Changing a nanobody's grip on a bacterial RelE/ParE toxin

The site on this bacterial type II toxin-antitoxin system RelE/ParE family toxin poses a mixed chemical problem. Prolines and aromatic rings lie among arginines, glutamates and exposed backbone, so a binder has to cover nonpolar surface without stranding the polar groups beside it.

Target sequence: MKFGKSDAKRGWDELCRTATANARRAFEVLRAQPCPFPETTRQHRLKGSLRSTTFDGQSYPLWQYEVTSGGRIWYCVDEAKRIVWLLHAGPKHPKATE

Starting nanobody (VHH): QVQLQESGGGLVQAGDSLRLSCAASGRTFSIQAMGWFRQAPGKEREFVAGIEFIFGKTHYADFVKGRFTISRDNVKNTVYLQMNSLKPEDTAVYYCAARGYDSLGRLISPDLYWGQGTQVTVSS

Modelled complex:
């Protein structure tokens, strides 16, 4: 897991402080199974305007994992390099309306 | 479009084994995961087994209890379902499903591509 945005790193660090066990579980889940099949309510692709993101000049499906009832992470996966890029961490993404 | 072709279904007796195959073809940029669902008469379609292609992780429904094994052939975009110790309650139409999207992250079709199904019938 690597950070694609500074806001994501700050949000992840906050989740690690406030919900340490859930953050550890989220890290292990993303290491082992970032793109589950089938998708679940806790771990699935986003839809609509959030269904994809451009990162480092390439377009990726955008994924969500529910760390806590109020805390989410959004990520994309570089399949060739097997890298999970964290793009948001914290409550529902505050910049979704920008 | 992705096309999924199932094979290997048939009529067998309880305790027998069957091996289902599903070959994916067509102009998909990437197939990320494939799996099997089944639907018995009068029931809703249910997940059986799946494999995602990034890390090779497999997942099985609880009712499988080690009787079924999913595997893949990366070169051919083909998955297999080895079904051992079959029971009459395994009787169903078995559907292959795949998740694939283009380089822009758009779905190539609905959330999953589906095959036509292959009948598995297990007599007592």

All structures and binding outcomes here are computed, not measured in the lab. Numbering runs sequentially along each chain and follows no antibody scheme. Residues belong to the binder unless marked as the target's. Each step starts from the best design so far, called the reference, and is compared with it.

Step 1 combines G50->E in CDR2 with G105->R, R106->Y and L107->M in CDR3. G50 grazes target F37, G105 grazes target S59, Y60 and P61, R106 has no steady partner, and L107 rests against target R45. The predicted affinity flag reads sharply down, and the reference stays. The variant has no reliable pose to inspect. Large charged side chains may not fit where the glycines sit, but no single change can be blamed.

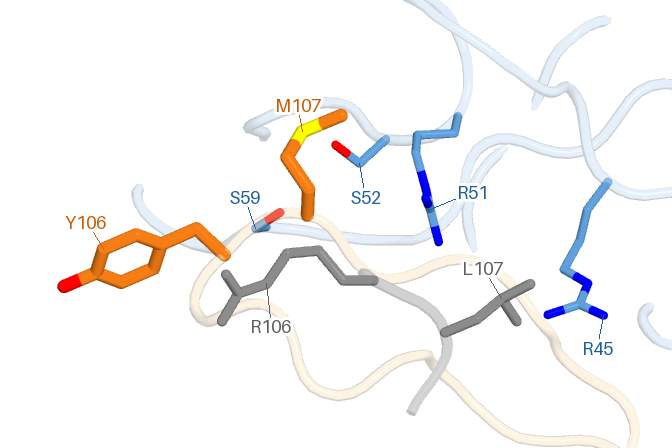
R106->Y and L107->M are laid onto the earlier pose near target R45, R51, S52 and S59, with old side chains gray, new ones orange and target residues blue. Here and below, any dashes link polar atoms that lie close in one sampled model; a bond that most other predictions lack is treated as absent in the text.

Step 2 makes K57->N in CDR2, where the lysine lies against target A32 and Q33. The verdict is a predicted gain, and the variant becomes the reference. N57 keeps the contact with target Q33 and hydrogen-bonds to the backbone of target A32. A short amide probably suits this exposed backbone better than a long, flexible cation.

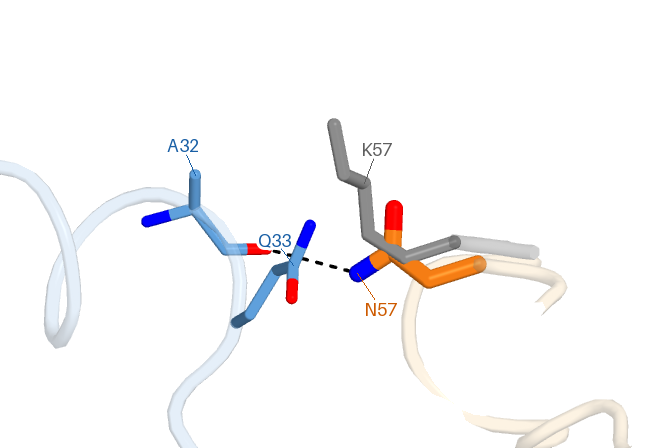
K57->N is shown beside target A32 and Q33.

Step 3 makes Q32->A and G35->F in CDR1, I51->V in CDR2 and S109->R in CDR3. Q32 lightly touches target C35 and E79, G35 brushes target F37, S109 brushes target R45, and I51 has no lasting contact. The entry is a large predicted regression from the reference, which stands. No dependable pose emerges. A phenyl ring in place of G35 could crowd the interface, though the other changes may contribute.

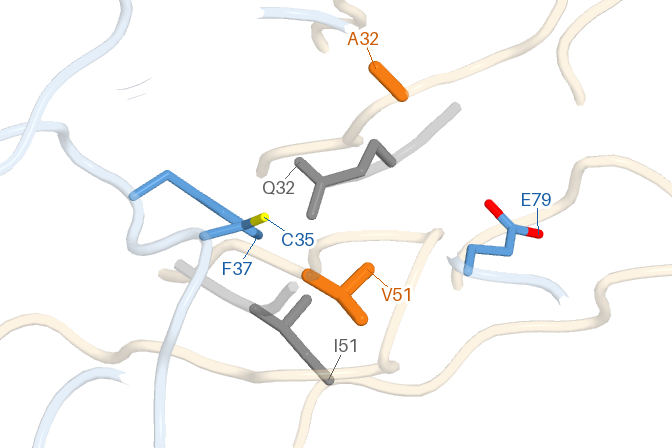
Q32->A and I51->V are shown with target C35, F37 and E79.

Step 4 makes I108->L at a CDR3 position with no steady target contact. If this change were made, binding would be expected to improve, so it is carried forward. L108 has no steady partner either, and the contacts do not explain the gain.

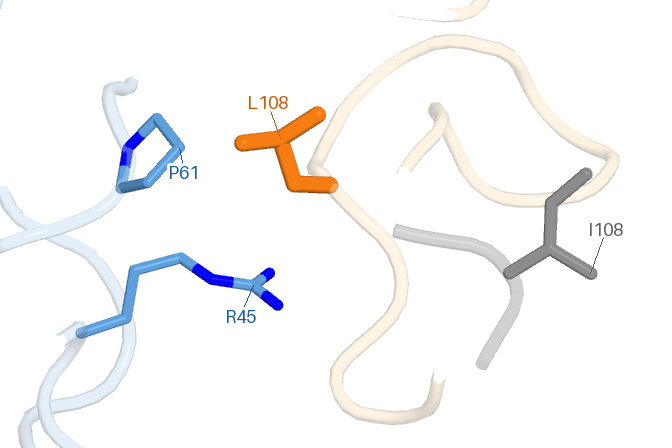
I108->L is shown near target R45 and P61, with the old binder laid onto the new pose.

Step 5 spans all three loops with Q32->N, F55->Y, L107->K and P110->L. Q32 hydrogen-bonds to target E79, F55 lies against target P34 and R82, and L107 rests on target R51, which P110 only grazes. The set is predicted to favor complex formation and becomes the reference.

N32 keeps the bond to target E79 and also packs against it. Y55 retains the ring contacts and adds a hydrogen bond to the backbone of target R82. K107 has no steady partner, while L108 now meets target S52. L110 lies along target R45, L46 and K47 and forms a backbone hydrogen bond to target R45, plausibly because replacing proline frees a backbone NH. The credit cannot be divided among the four changes.

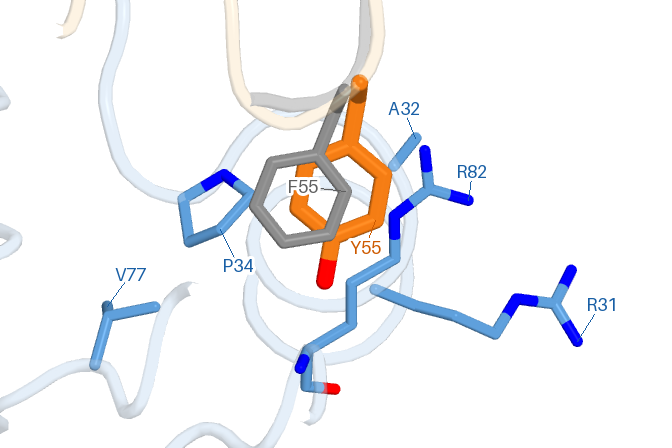
F55->Y is shown with target R31, A32, P34, V77 and R82.

Step 6 makes R106->G in CDR3, removing a side chain that just brushes target R51. The predicted affinity flag is flat, and the reference stays. G106 makes no steady contact, and S109 loses its backbone hydrogen bond to target R45. The arginine appears to contribute little.

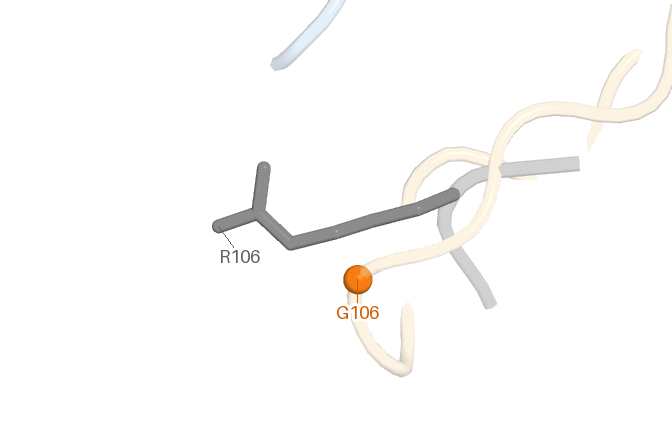
R106->G is shown with no target residue close enough to draw.

Step 7 pairs R106->G with S109->V. In the reference, R106 brushes target R51 and the S109 backbone hydrogen-bonds to target R45. The computed verdict is a gain, and both changes are kept. V109 packs against target R51 and K107 against target S52. L108 trades its packing on target S52 for backbone hydrogen bonds to target S52 and S59. Meanwhile Y55 loses its bond to target R82, and R99 its packing on target R45.

Since R106->G alone is neutral, the valine likely drives the gain, at least alongside G106. Its branched side chain can cover the hydrocarbon stretch of an arginine and may favor an extended backbone that fits the target's strands.

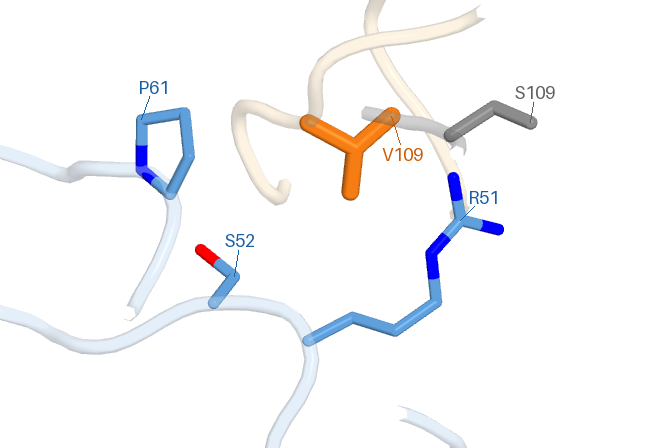
S109->V is shown near target R51, S52 and P61, with the old binder laid onto the new pose.

Step 8 makes L112->I in CDR3, where the leucine sits against target F37. The entry shows essentially no predicted change from the reference, which is retained. I112 only skims target F37 and R45, and R99 loses its salt bridge to target E39. These losses seem tolerable here.

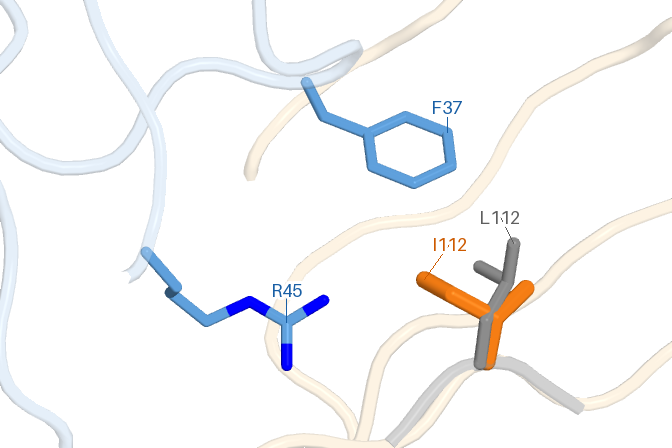
L112->I is shown beside target F37 and R45.

Step 9 makes Y101->R in CDR3. The tyrosine lies against target P61 and E79 and hydrogen-bonds to the latter. If this change were made, predicted binding would be about the same, so Y101 stays. R101 forms a salt bridge with target E79 but gives up target P61. The new charge pair may roughly offset the lost ring packing.

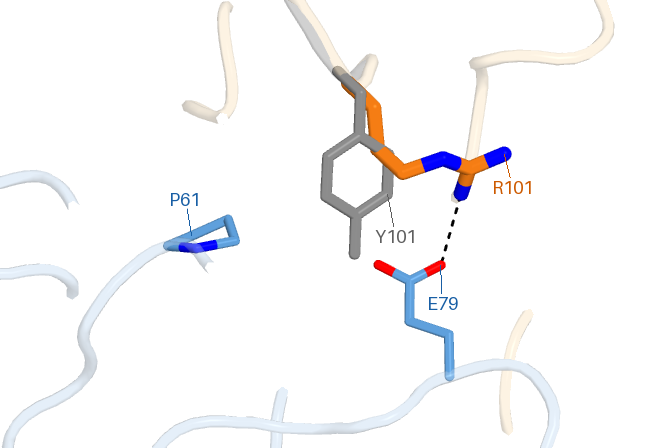
Y101->R is shown with target P61 and E79.

Step 10 makes G35->L, V109->D, L110->Q and D111->K. G35 grazes target F37, while V109 packs against target R51 and D111 forms a salt bridge with it. L110 covers target R45, P61 and W63, with backbone hydrogen bonds to target R45 and R51. The set is predicted to strongly disfavor complex formation and is dropped. With no trustworthy pose, the cause is conjecture: two nonpolar contact residues turn polar, a positive charge is placed by target R51, and position 35 again gains bulk.

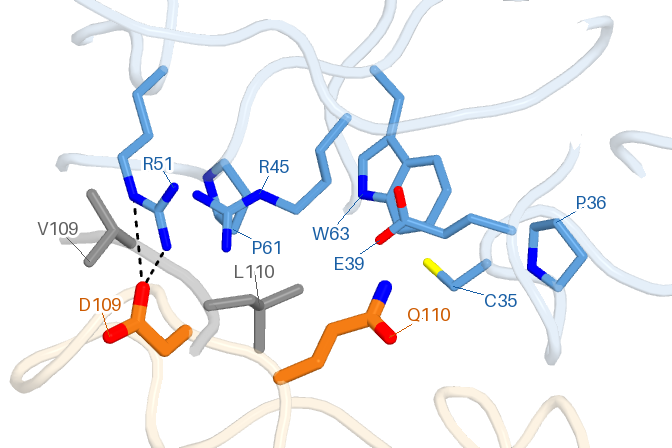
L110->Q and V109->D are shown with target residues including R45, R51, P61 and W63.

Step 11 makes A33->G in CDR1, E52->R in CDR2, and Y101->W and D111->I in CDR3. A33 rests on target F37, E52 skims target C35 and F37, Y101 holds target P61 and E79, and D111 pairs with target R51. The predicted affinity flag is far down, leaving the reference in place. The variant cannot be placed with confidence. Isoleucine cannot form the salt bridge and glycine lacks the methyl group that meets target F37, but neither effect is isolated.

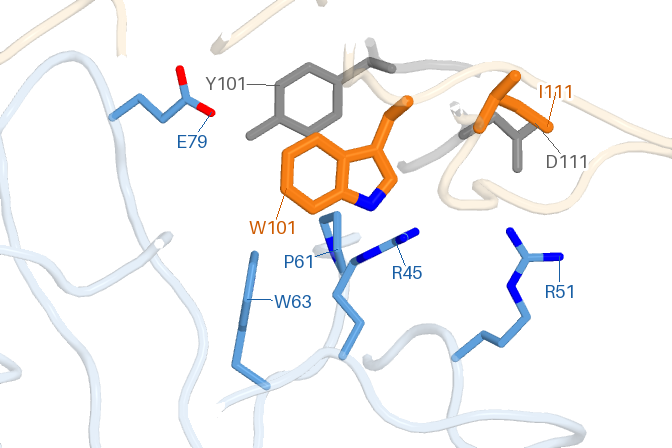
Y101->W and D111->I are laid onto the earlier pose near target R45, R51, P61, W63 and E79.

Step 12 makes E52->T and G56->K in CDR2. E52 lightly touches target C35 and F37, and G56 has no steady partner. The verdict is a predicted gain, making this the new reference. T52 touches the same residues just as lightly, K56 finds no partner, and I54 shifts its packing from target C35 to target R82. The contacts offer little explanation. A change in loop shape or local charge is possible.

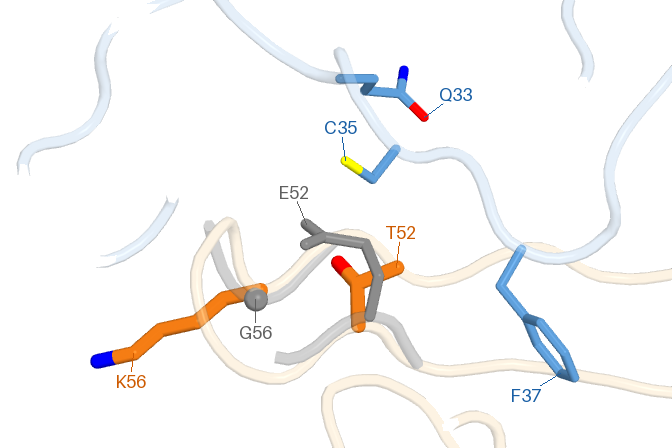
E52->T and G56->K are shown with target Q33, C35 and F37.

Step 13 makes L110->H and D111->L in CDR3. L110 covers target R45, P61 and W63 and bonds to target R45 through its backbone, while D111 pairs with target R51. The entry is a computed regression from the reference, and neither change is kept. H110 preserves the leucine's contacts and R99 gains packing on target C35, but L111 merely grazes target R45 and R51. The missing salt bridge is a likely cost, although the more polar histidine may also suit its patch less well.

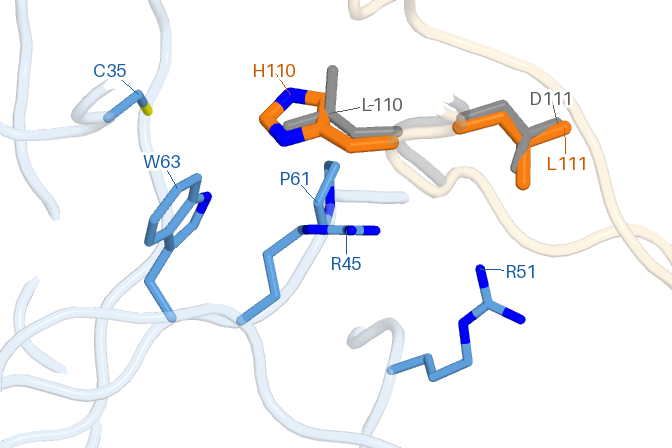
L110->H and D111->L are shown with target C35, R45, R51, P61 and W63.

Step 14 makes I54->V in CDR2. I54 lies against target E79 and R82, with a backbone hydrogen bond to the latter. If this change were made, binding would be expected to stay much the same, and the reference holds. V54 keeps all these contacts, suggesting that the extra carbon of isoleucine is dispensable.

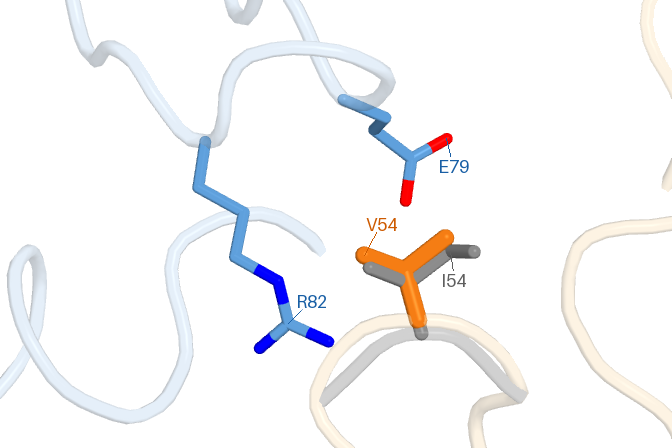
I54->V is shown beside target E79 and R82.

Step 15 makes N32->Q, Y55->W, N57->K and K107->G. N32 bonds to and packs against target E79, Y55 meets target P34 and R82, N57 meets target Q33, and K107 rests on target S52. As modelled, the set likely disfavors complex formation, and it is discarded.

Q32 keeps only the hydrogen bond, W55 keeps the ring contacts, K57 lies against target A32 and Q33, and G107 just brushes target S59. T52 replaces H59 in bonding to target Q33, and R99 leaves target W63. L108 loses its bond to target S52 while gaining a backbone-to-backbone one with target S59. Undoing the gain of step 2 plausibly accounts for part of the loss.

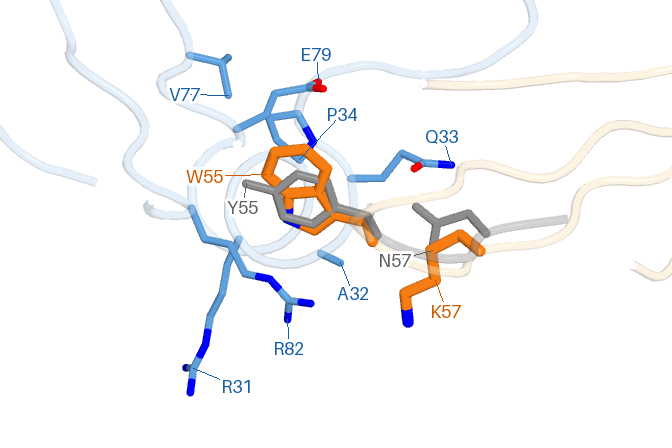
Y55->W and N57->K are shown with target residues including A32, Q33, P34 and R82.

Step 16 makes F29->S in CDR1 along with Y55->W, K56->G and V109->L. F29 and K56 have no steady partners, Y55 lies against target P34 and R82, and V109 against target R51. The predicted affinity flag is down, and the reference stays. W55 keeps the packing, but S29, G56 and L109 make no lasting contact. The L108 bond to target S52 and the D111 salt bridge to target R51 both disappear. Leucine may seat this stretch of CDR3 less well than valine, though it is not tested alone.

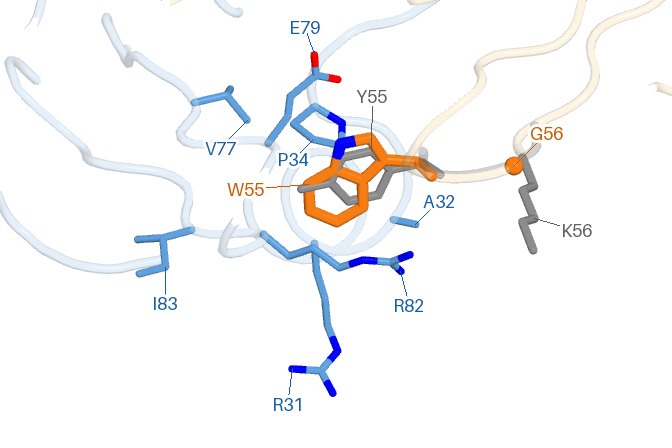
Y55->W and K56->G are shown with target residues including P34, V77, R82 and I83.

Step 17 makes Y55->K in CDR2 and L104->V in CDR3. Y55 covers target P34 and R82, and L104 grazes target R51. The computed verdict is a loss, so the reference is retained. K55 keeps target P34 and bonds to the backbone of target R31, while V104 has no steady contact. Framework F47 gains packing on target F37, and H59 on target P38. However, positions 54 and 55 both lose hold of target R82, and N32 stops packing against target E79. The aromatic ring may help to brace this edge of the interface.

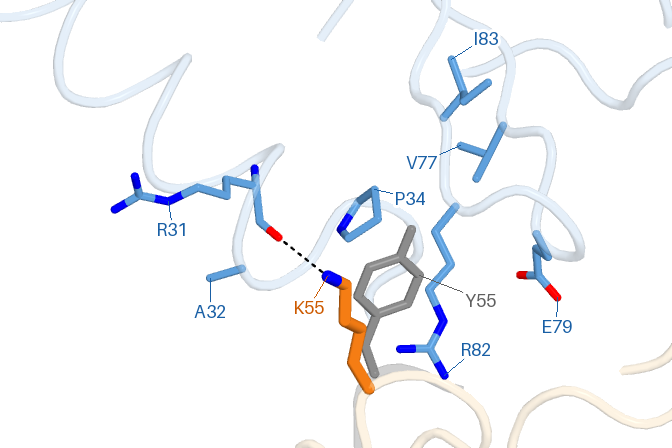
Y55->K is shown with target residues including R31, P34, E79 and R82.

Step 18 makes Y101->R on the current reference, where the tyrosine still covers target P61 and E79 and bonds to the glutamate. The entry is a predicted regression, and Y101 stays. R101 again forms a salt bridge with target E79, but now K107 and L108 lose their contacts with target S52, and D111 its bridge to target R51. The same change is neutral in step 9, before E52->T and G56->K, so its cost seems to depend on the surrounding sequence.

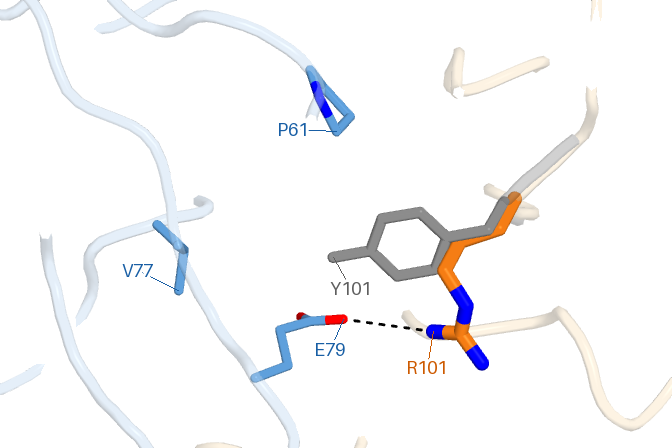
Y101->R is shown with target P61, V77 and E79.

The best design is the reference from step 12. It carries Q32->N, E52->T, F55->Y, G56->K, K57->N, R106->G, L107->K, I108->L, S109->V and P110->L. Its interface is modelled with confidence, and it is predicted to bind far better than the start.

Final sequence: QVQLQESGGGLVQAGDSLRLSCAASGRTFSINAMGWFRQAPGKEREFVAGITFIYKNTHYADFVKGRFTISRDNVKNTVYLQMNSLKPEDTAVYYCAARGYDSLGGKLVLDLYWGQGTQVTVSS

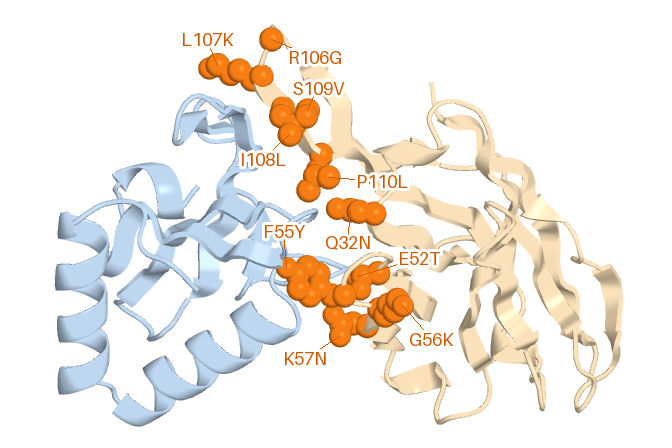
The whole final complex is shown with the target pale blue, the binder pale orange and the side chains that differ from the start as orange spheres.

The predictions favor a binder that surrounds target F37 with A33, framework F37, R99 and L112, with R99 also bonding to the backbone of target C35 and P36. In CDR3 they favor leucine at 108 along target S52, S59 and P61, valine at 109 against target R51, and leucine at 110 over target R45, P61 and W63. Aspartate at 111 pairs with target R51, and tyrosine at 101 spans target P61 and E79. In the other loops they favor short amides at 32 and 57, facing target E79 and Q33 respectively, isoleucine or valine at 54, and tyrosine at 55 against target P34 and R82. T52 and K56 are favored as a pair, without a clear contact to explain it.

The predictions argue against lysine at 57 and, in the final sequence, arginine at 101. On the weaker evidence of combined changes, they also argue against bulk at 35, large charged residues at 50 and 105, tryptophan or lysine at 55, aspartate or leucine at 109, polar side chains at 110, and loss of the acid at 111.